# What a nanobody needs to grip a DUF2057 family protein from Shewanella

The target is a DUF2057 family protein from Shewanella, possibly one domain of it. Every structure and every effect on binding described here is the output of a prediction model, not of a laboratory test.

Target sequence: MKNIFTKKTHHILGITFVICSQLYIGTASATTLKTSENLSVVSVNGRSIPSYEKIEVSTEKALIELKYRDNFDTNADDSGNWVTSNSLYLILPFESHKKYELITPTINTEEKARDFIKAPTIQLLVNGHPTGEYKLESQSELFTRMLIGTL

Starting nanobody, the first template, numbered sequentially from its first residue: QVQLVESGGGLVQTGGSLRLSCAASGRTDGIIGMGWFRQAPGKEREFVSSIILGSGRTFYANSVKGRFTISRDNAKNTVYLQMNSLKAEDTAVYYCAALDLQYFTYNSYSAKMYWGQGTQVTVSS

A model of the two together, with the target as the first chain:
Amino acid sequence: MKNIFTKKTHHILGITFVICSQLYIGTASATTLKTSENLSVVSVNGRSIPSYEKIEVSTEKALIELKYRDNFDTNADDSGNWVTSNSLYLILPFESHKKYELITPTINTEEKARDFIKAPTIQLLVNGHPTGEYKLESQSELFTRMLIGTL
Amino acid sequence: QVQLVESGGGLVQTGGSLRLSCAASGRTDGIIGMGWFRQAPGKEREFVSSIILGSGRTFYANSVKGRFTISRDNAKNTVYLQMNSLKAEDTAVYYCAALDLQYFTYNSYSAKMYWGQGTQVTVSS
């Protein structure tokens, strides 16, 4: 009776909204991308990604822009021995409803970080399963590799 | 199919400026980046500059940093190369290139890059 009291208005709005929301929960699994903490996604297909956002990928292929950044606490004053890369790129095909993860190797020293940046290779996990290692490319490497492939 | 049309080449004296344009037409929705390459007589084609169209992120070969500026007008599907303080060694045919995501795979040479016909830039002393 009480729910029925405002039922005409609440009934239409409330029931329709709740039913639609519940139906979508079972089918709203998205393809996602995450990374090791020392590696951040800067953009997907050129669209900037704020660092706090969950990364959902809606396309079958995407250009992923990444940056490596980490601090190595070799100083007592916490002044930071930061190692930061320029933008690095990876093109990935994405299957629907899969969880993608990019994992850096263990990098526990400044020297290892600088070596990593020179030839950055990451491991790709799909739904927690390793699929292989992939090189991240600079913007010039990406374009130059494509030049070689067309000449 | 994507067609690229360059314009703006020509003859200029050392220290002068030119602005190259490259208009893309056709099925451009897969184009993620565009750039400029150049080829001097007797040399291999070399990278000059590139831009990622969505983010606007640019990159330059060391030989042109500070003198050349790449820019885009996404509404016109056009990229520009502003070339200032031109030197004799900048003399080359300049080619526009477009990188199409549709054919790109990891660590693959199968990705497709579209090329313009080239425009001659001649820097005389």
């Amino acid at each position: 009776m009480k729910n029925i009291f405002t039922k005409k208005t609440h009934h239409i709005l409330g029931i329709t909204f709740v039913i639609c929301s519940q139906l979508y929960i079972g089918t709203a699994s998205a393809t996602t991308l995450k990374t090791s903490e020392n590696l951040s996604v800067v953009s997907v297909n050129g669209r900037s990604i704020p660092s706090y956002e969950k990364i959902e990928v809606s396309t079958e292929k995407a250009l992923i822009e990444l940056k490596y950044r980490d601090n190595f606490d070799t100083n007592a004053d916490d002044s930071g021995n930061w190692v930061t890369s320029n933008s690095l790129y990876l093109i990935l095909p994405f299957e629907s409803h899969k969880k993608y993860e990019l994992i850096t190797p263990t990098i526990n020293t400044e020297e290892k970080a600088r070596d990593f940046i020179k030839a950055p290779t990451i491991q790709l996990l799909v739904n927690g399963h390793p699929t292989g290692e992939y090189k991240l490319e600079s913007q010039s490497e990406l374009f130059t590799r494509m030049l070689i492939g067309t000449l | 199919q994507v067609q690229l049309v360059e314009s703006g080449g020509g003859l200029v004296q050392t220290g002068g400026s030119l602005r190259l344009s490259c208009a893309a037409s056709g099925r451009t929705d897969g184009i993620i980046g565009m750039g400029w390459f150049r080829q001097a007589p007797g040399k291999e084609r070399e990278f000059v500059s590139s831009i990622i169209l969505g983010s606007g992120r640019t990159f330059y070969a060391n030989s042109v940093k500070g003198r050349f500026t790449i820019s885009r007008d996404n509404a016109k599907n056009t990229v520009y190369l502003q070339m200032n303080s031109l030197k004799a060694e900048d003399t080359a045919v300049y080619y526009c290139a477009a990188l199409d995501l549709q054919y790109f795979t990891y660590n693959s040479y199968s990705a497709k890059m579209y090329w313009g016909q080239g425009t001659q830039v001649t820097v005389s002393s």

## 1. S55→T

What happens when S55, in the binder's CDR2, becomes threonine?

Result: the substitution is predicted to be helpful, and the variant becomes the template. S55 packs against the target's G46 and pairs with it through a backbone-backbone hydrogen bond; T55 does both as well. Elsewhere, I52 loses L63 and M113 loses F143. Threonine adds a methyl group while keeping the hydroxyl, but the listed contacts don't explain the gain.

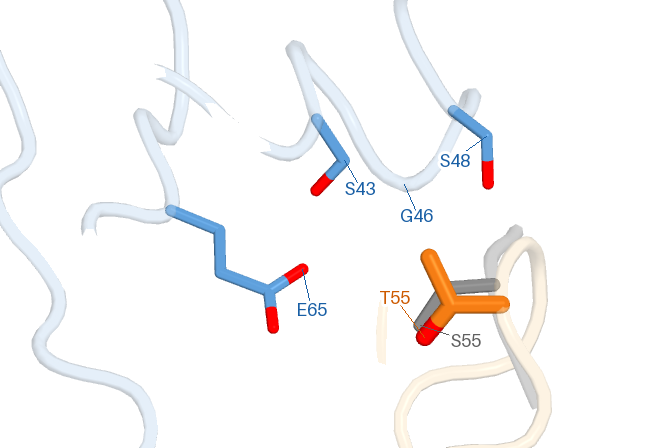
S55→T in CDR2, with the old side chain in gray, the new one in orange and target residues S43, G46, S48 and E65 in blue. In every panel, a dashed line is a polar contact in that particular model; a bond that most other predictions lack is treated as absent in the text.

## 2. I32→D and Y109→W

Can CDR1 take an aspartate at I32 while CDR3 takes a tryptophan at Y109?

Result: the pair is predicted to be strongly harmful, so the template stays. In the starting design I32 rests on the target's L63, while Y109 only grazes G149 in the template. With both changes, the model no longer places the binder with confidence. A negative charge is probably a poor replacement for a greasy side chain beside leucine, but the pair leaves the share of each substitution open.

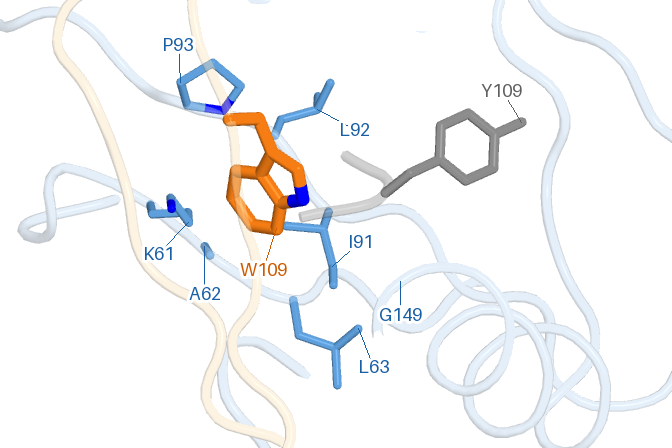
Y109→W, laid onto the earlier design's pose, near target residues K61, A62, L63, I91, L92, P93 and G149.

## 3. R57→L and F59→K

What if two neighboring CDR2 positions trade character, R57 becoming leucine and F59 becoming lysine?

Result: this variant is predicted to be strongly harmful, and the template is kept. R57 forms a salt bridge with the target's E65, and its backbone hydrogen-bonds to Q139. F59 lies against Q139 and S140. After the change no trustworthy placement remains. Replacing an aromatic ring with a charged chain may be part of the problem, though the two effects can't be separated.

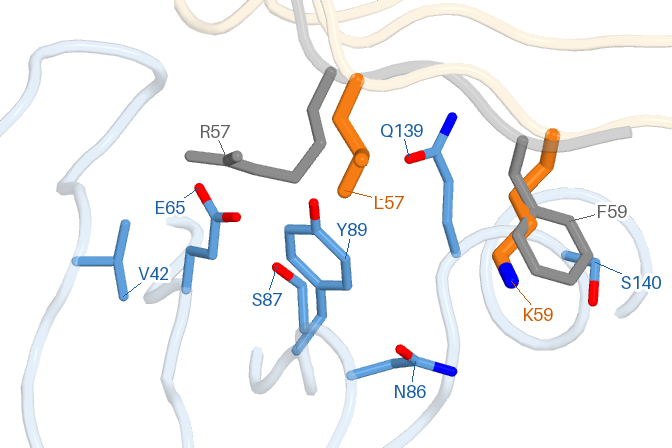
R57→L and F59→K in CDR2, with target residues V42, E65, N86, S87, Y89, Q139 and S140.

## 4. I52→M and F104→I

Does the interface tolerate methionine at I52 in CDR2 together with isoleucine at F104 in CDR3?

Result: it does, since the pair is predicted to be harmless, with no clear change either way. The template stays. M52 keeps I52's contacts with the target's Y89 and Q139 and adds F143. I104 keeps its backbone hydrogen bond to K61 and its packing on I91 and M146, but gives up L142. M113 gains F143 as F47 loses S140. All the side chains exchanged are hydrophobic, which may be why so little changes.

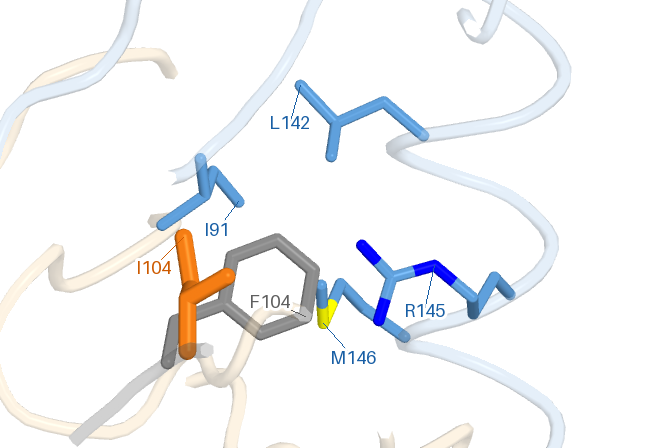
F104→I in CDR3, with target residues I91, L142, R145 and M146.

## 5. I51→Y and I52→L

How do tyrosine at I51 and leucine at I52, side by side in CDR2, fare?

Result: the pair is predicted to be strongly harmful, and the template is unchanged. I51 only brushes the target's Q139 and F143, whereas I52 packs on Y89 and Q139. The variant has no reliable modelled pose. Tyrosine is much bulkier than isoleucine and may not fit here, but the leucine could also contribute.

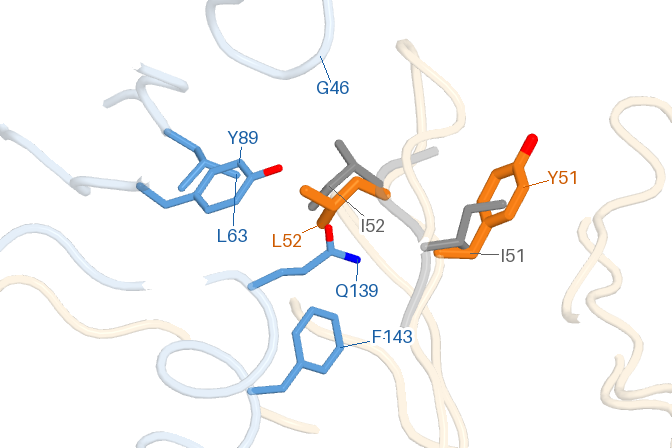
I52→L and I51→Y in CDR2, with target residues G46, L63, Y89, Q139 and F143.

## 6. I52→M and S110→L

What if methionine at I52 is combined with leucine at S110 in CDR3?

Result: the combination is predicted to be helpful and becomes the template. M52 again holds the target's Y89 and Q139 and reaches F143. S110 has no steady target contact, while L110 packs on M146 and its backbone hydrogen-bonds to K61. The pose shifts: L101 gains L63, S108 gains P93 and Y109 gains L92, while T55 loses its hydrogen bond with G46 and F104 leaves I91 and M146. Added hydrophobic contact is a plausible reason, with the credit shared.

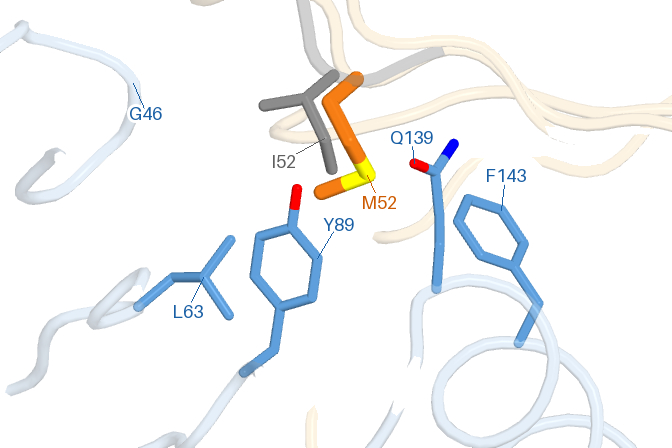
I52→M in CDR2, with target residues G46, L63, Y89, Q139 and F143.

## 7. A111→L

Is there room for a leucine at A111, in CDR3?

Result: here the substitution is predicted to be harmful, and the template stays. A111 merely grazes the target's I91 and M146; L111 packs on both. Yet the pose moves. L101 loses A62 and L63, and S108 loses P93, while Y103 picks up E60 and K61 and Y109 picks up I91. The larger side chain may gain its own contacts at its neighbors' expense in this pose.

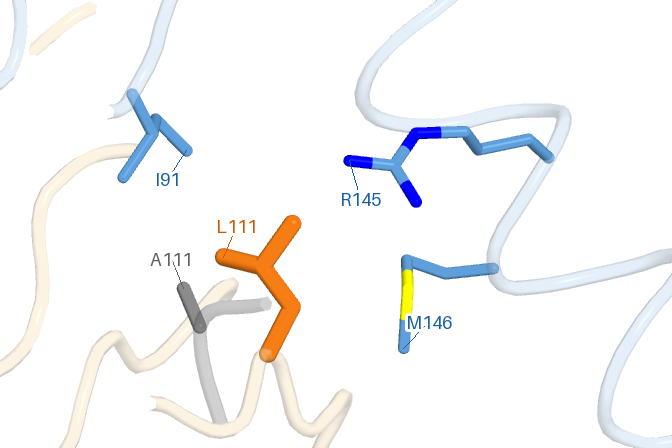
A111→L in CDR3, with target residues I91, R145 and M146.

## 8. M52→L and Y109→F

Can M52 become leucine in CDR2 while Y109 in CDR3 gives up its hydroxyl to become phenylalanine?

Result: the pair is predicted to be strongly harmful, and the template holds. L52 keeps the target's Y89 and Q139 but exchanges F143 for L63. Y109 packs on L92, P93 and Y134 and hydrogen-bonds to Y134; F109 keeps only the packing on P93 and Y134. Losing the polar hydroxyl likely costs something, though the leucine may matter too.

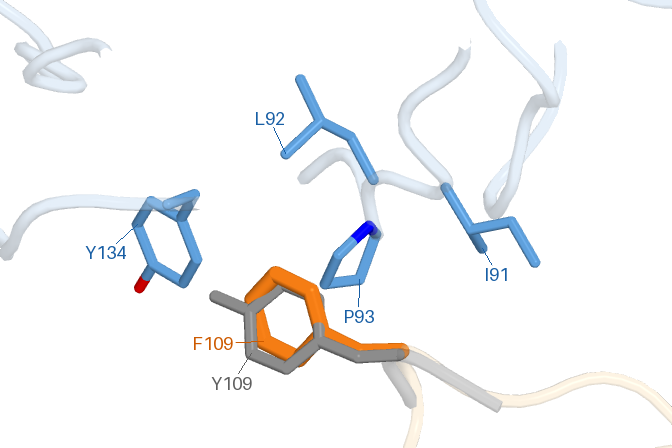
Y109→F in CDR3, with target residues I91, L92, P93 and Y134.

## 9. G33→W

What does a tryptophan do at G33, in CDR1?

Result: it is predicted to be strongly harmful, so the template remains. G33 barely meets the target's F143, whereas W33 packs on L63, Y89, Q139, L142 and F143. The pose shifts around it: S50 loses its backbone hydrogen bond to Q139, M52 swaps Q139 for G46, and T55 leaves G46. The sheer bulk of tryptophan probably displaces CDR2, and its many new contacts don't make up for that.

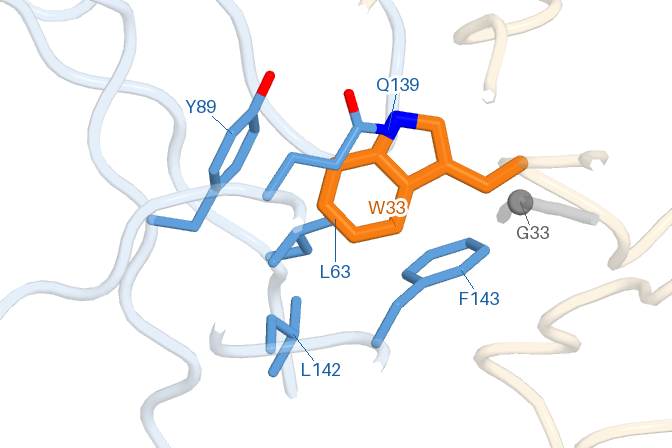
G33→W in CDR1, with target residues L63, Y89, Q139, L142 and F143.

## 10. R57→A

Can R57 in CDR2 be cut back to alanine?

Result: yes, the substitution is predicted to be helpful, and the variant becomes the template. The salt bridge with the target's E65 disappears, but the backbone hydrogen bond to Q139 stays. In the shifted pose I32 moves from L63 to G46, F37 reaches T144, and the backbone of G54 hydrogen-bonds to S48. T55 loses G46 and L101 loses K61. A small side chain may allow this new arrangement, which seems worth more than the charge pair.

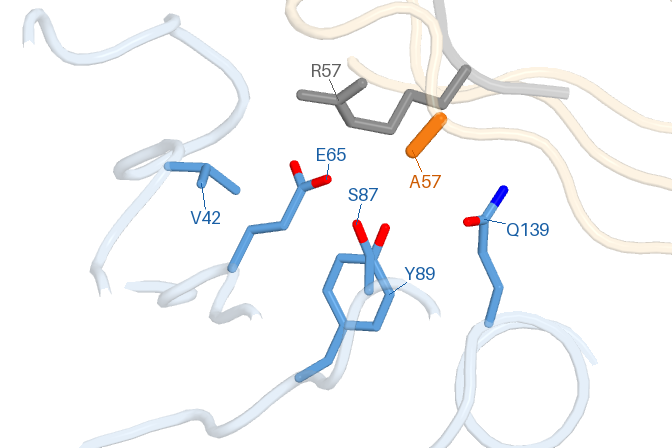
R57→A in CDR2, with target residues V42, E65, S87, Y89 and Q139.

## 11. I32→V

Does it matter if I32 in CDR1 loses a single carbon and becomes valine?

Result: it matters a great deal, as the substitution is predicted to be strongly harmful. The template is unchanged. I32 packs on the target's G46, while V32 sits on L63 instead. The pose shifts, the G54 hydrogen bond to S48 breaks, and T55 loses V42 and E65. Because valine is also hydrophobic, size rather than polarity is the likelier issue.

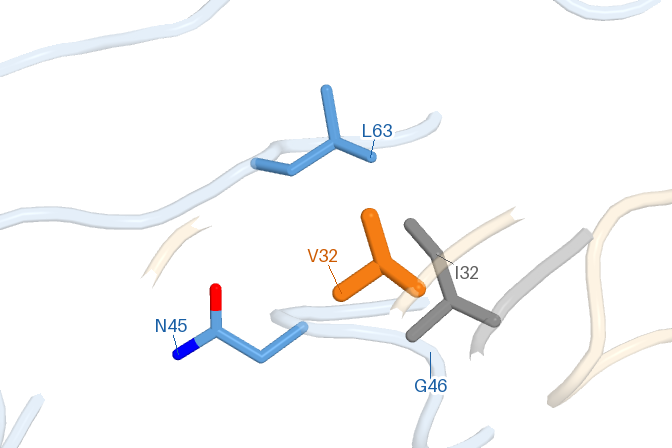
I32→V in CDR1, with target residues N45, G46 and L63.

## 12. G30→S and S108→G

What if a serine replaces G30 in CDR1 and a glycine replaces S108 in CDR3?

Result: the exchange is predicted to be harmful, and the template stays. Neither original residue has a steady contact with the target. S30 doesn't gain one, and G108 only skims K61. The contacts offer no explanation for the drop.

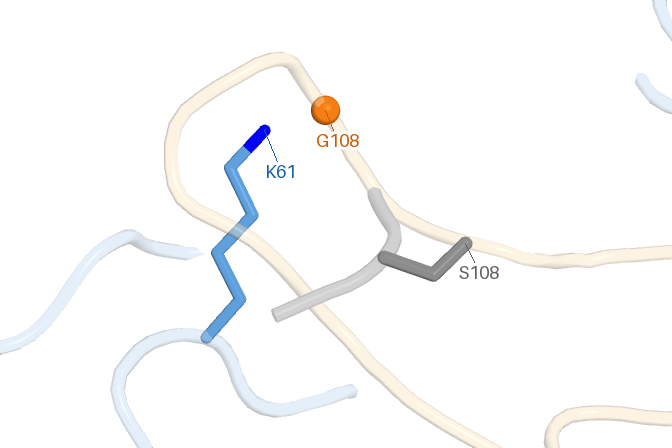
S108→G in CDR3, with the old binder laid onto the new pose and target residue K61.

## 13. Y109→Q

Can glutamine stand in for Y109 in CDR3?

Result: no, the substitution is predicted to be strongly harmful, and the template is retained. Y109 packs on the target's K61; Q109 finds no steady contact. The pose shifts, with I32 returning to L63 from G46, F37 losing T144 and G54 losing its hydrogen bond to S48. New contacts from R45 to L147 and from L101 to A62 don't compensate. The missing aromatic ring is the likely cause.

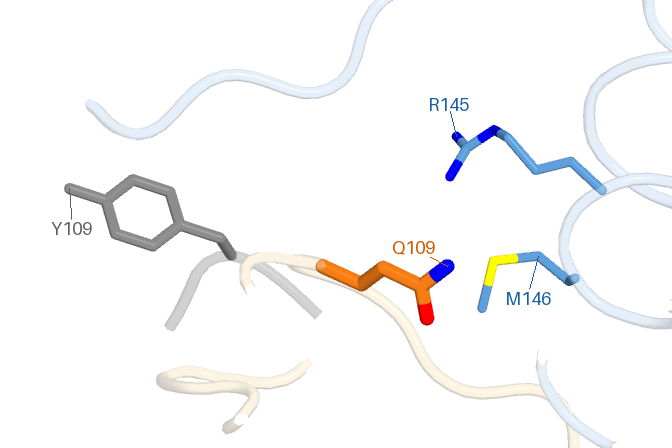
Y109→Q in CDR3, with the old binder laid onto the new pose and target residues R145 and M146.

## 14. N107→T and A111→L

How does leucine at A111 behave when N107, also in CDR3, becomes threonine?

Result: together they are predicted to be helpful, and the variant becomes the template. N107 packs on the target's E60, while T107 forms a backbone-backbone hydrogen bond with it. A111 touches M146; L111 packs on M146 and L151 and pairs with L151 through a backbone-backbone hydrogen bond. S50 gains packing on Q139, though G54 loses its bond to S48. Leucine's larger hydrophobic surface plausibly helps in this pose, but threonine's share is unknown.

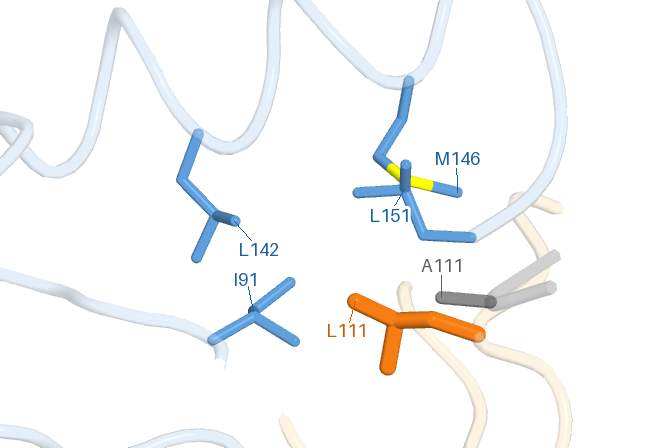
A111→L in CDR3, with target residues I91, L142, M146 and L151.

## 15. G54→L and T58→S

Will CDR2 accept leucine at G54 along with serine at T58?

Result: the pair is predicted to be strongly harmful, and the template stays. G54 skims the target's G46 and S48, whereas L54 packs on R47 and S48. S58 grazes Q139 just as T58 does. Meanwhile S50 loses Q139 and T55 loses V42 and S48, against one gain, Y109 on A62. Bulk at the glycine position may disturb its neighbors.

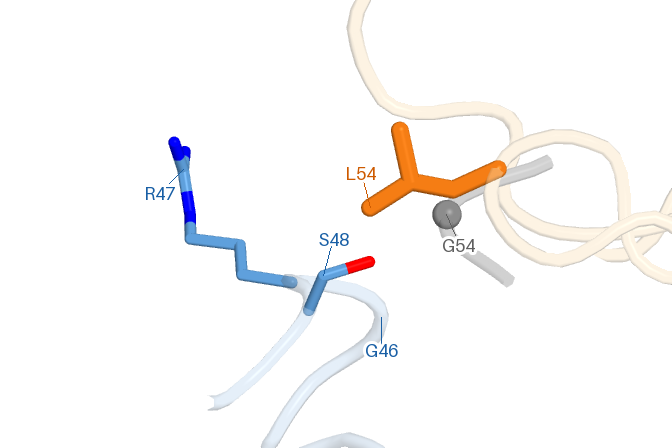
G54→L in CDR2, with target residues G46, R47 and S48.

## 16. T55→S

Is the threonine at T55 still needed, or will serine do?

Result: serine is predicted to be harmless, about level with threonine, so the template is kept. T55 packs on the target's V42, S48 and E65 and hydrogen-bonds to E65. S55 loses the packing but keeps the bond to E65, and its backbone gains one to S48, as does that of G54. Both residues carry a hydroxyl, which may be what counts here.

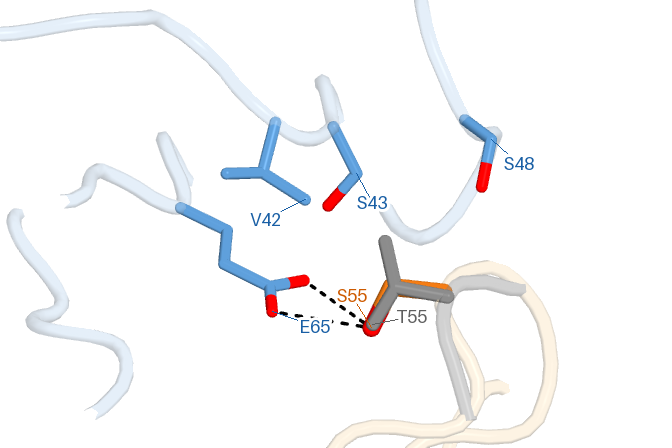
T55→S in CDR2, with target residues V42, S43, S48 and E65.

## 17. I32→L and G54→V

What if I32 becomes leucine in CDR1 and G54 becomes valine in CDR2?

Result: the pair is predicted to be harmful, and the template is unchanged. I32 packs on the target's G46, but L32 only skims N45, G46 and L63. V54 packs on G46, yet S50 loses Q139 and T55 loses S48, while Y109 gains A62. A differently shaped side chain at 32 and extra bulk at 54 are both plausible culprits.

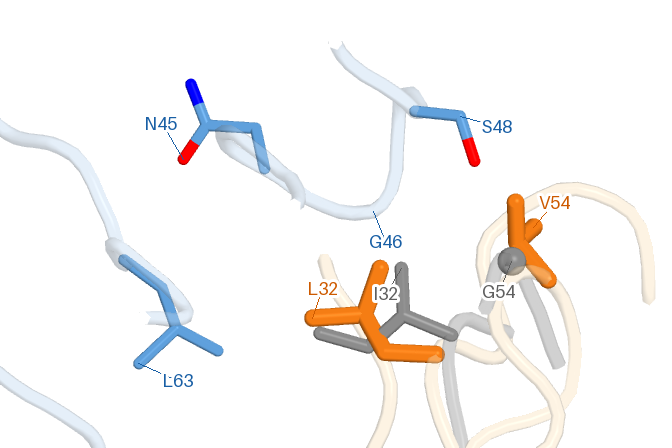
I32→L and G54→V, with target residues N45, G46, S48 and L63.

## 18. Y103→F

Does Y103 in CDR3 need its hydroxyl?

Result: apparently not, since the substitution is predicted to be harmless, with no clear gain or loss. The template stays. Y103 lightly touches the target's N45 and T59; F103 packs on T59. The hydroxyl probably contributes little here.

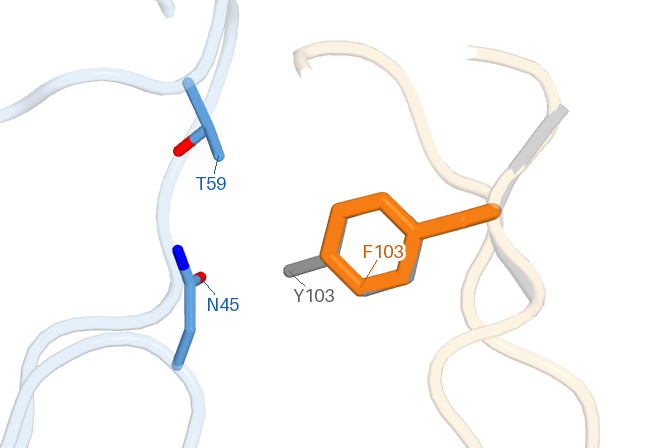
Y103→F in CDR3, with target residues N45 and T59.

## The final design

The best design is the variant from trial 14, which carries S55→T, I52→M, S110→L, R57→A, N107→T and A111→L. It is predicted to bind far better than the starting nanobody.

Final sequence: QVQLVESGGGLVQTGGSLRLSCAASGRTDGIIGMGWFRQAPGKEREFVSSIMLGTGATFYANSVKGRFTISRDNAKNTVYLQMNSLKAEDTAVYYCAALDLQYFTYTSYLLKMYWGQGTQVTVSS

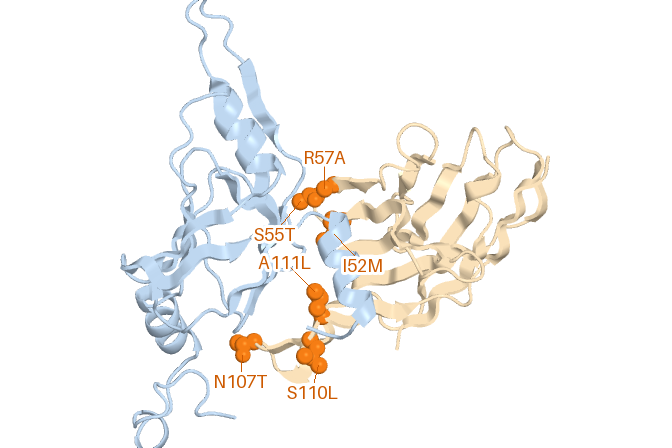
The whole final complex, with the target in pale blue, the binder in pale orange and the side chains that differ from the start as orange spheres.

## What this target wants from a binder

The predictions favor a hydrophobic core against the target's helix residues L142, F143, M146 and L147, supplied by F37, F47, L99, L111, M113 and W115. M52 extends it to Y89 and Q139. Methionine there appears in one helpful and one harmless pair, leucine in two harmful ones, so the preference is likely but not isolated.

Position 32 favors isoleucine: valine alone is strongly harmful, and aspartate and leucine fail in pairs. Position 109 favors tyrosine, since glutamine alone is strongly harmful and the pairs with tryptophan or phenylalanine also do badly. Position 55 wants a small side chain with a hydroxyl; threonine helps at first, but serine later does as well.

Small residues matter too. Tryptophan at G33 is strongly harmful, and larger side chains at G54 appear only in harmful pairs. At 57, alanine beats arginine despite the lost salt bridge, so a charge pair with E65 isn't essential. Leucine at 111 is harmful in one pose and part of a helpful pair in another, so it is worth retesting a substitution once the template changes.

Above all, the predictions warn against judging a substitution by its own new contacts: several harmful ones gain packing while their neighbors lose theirs.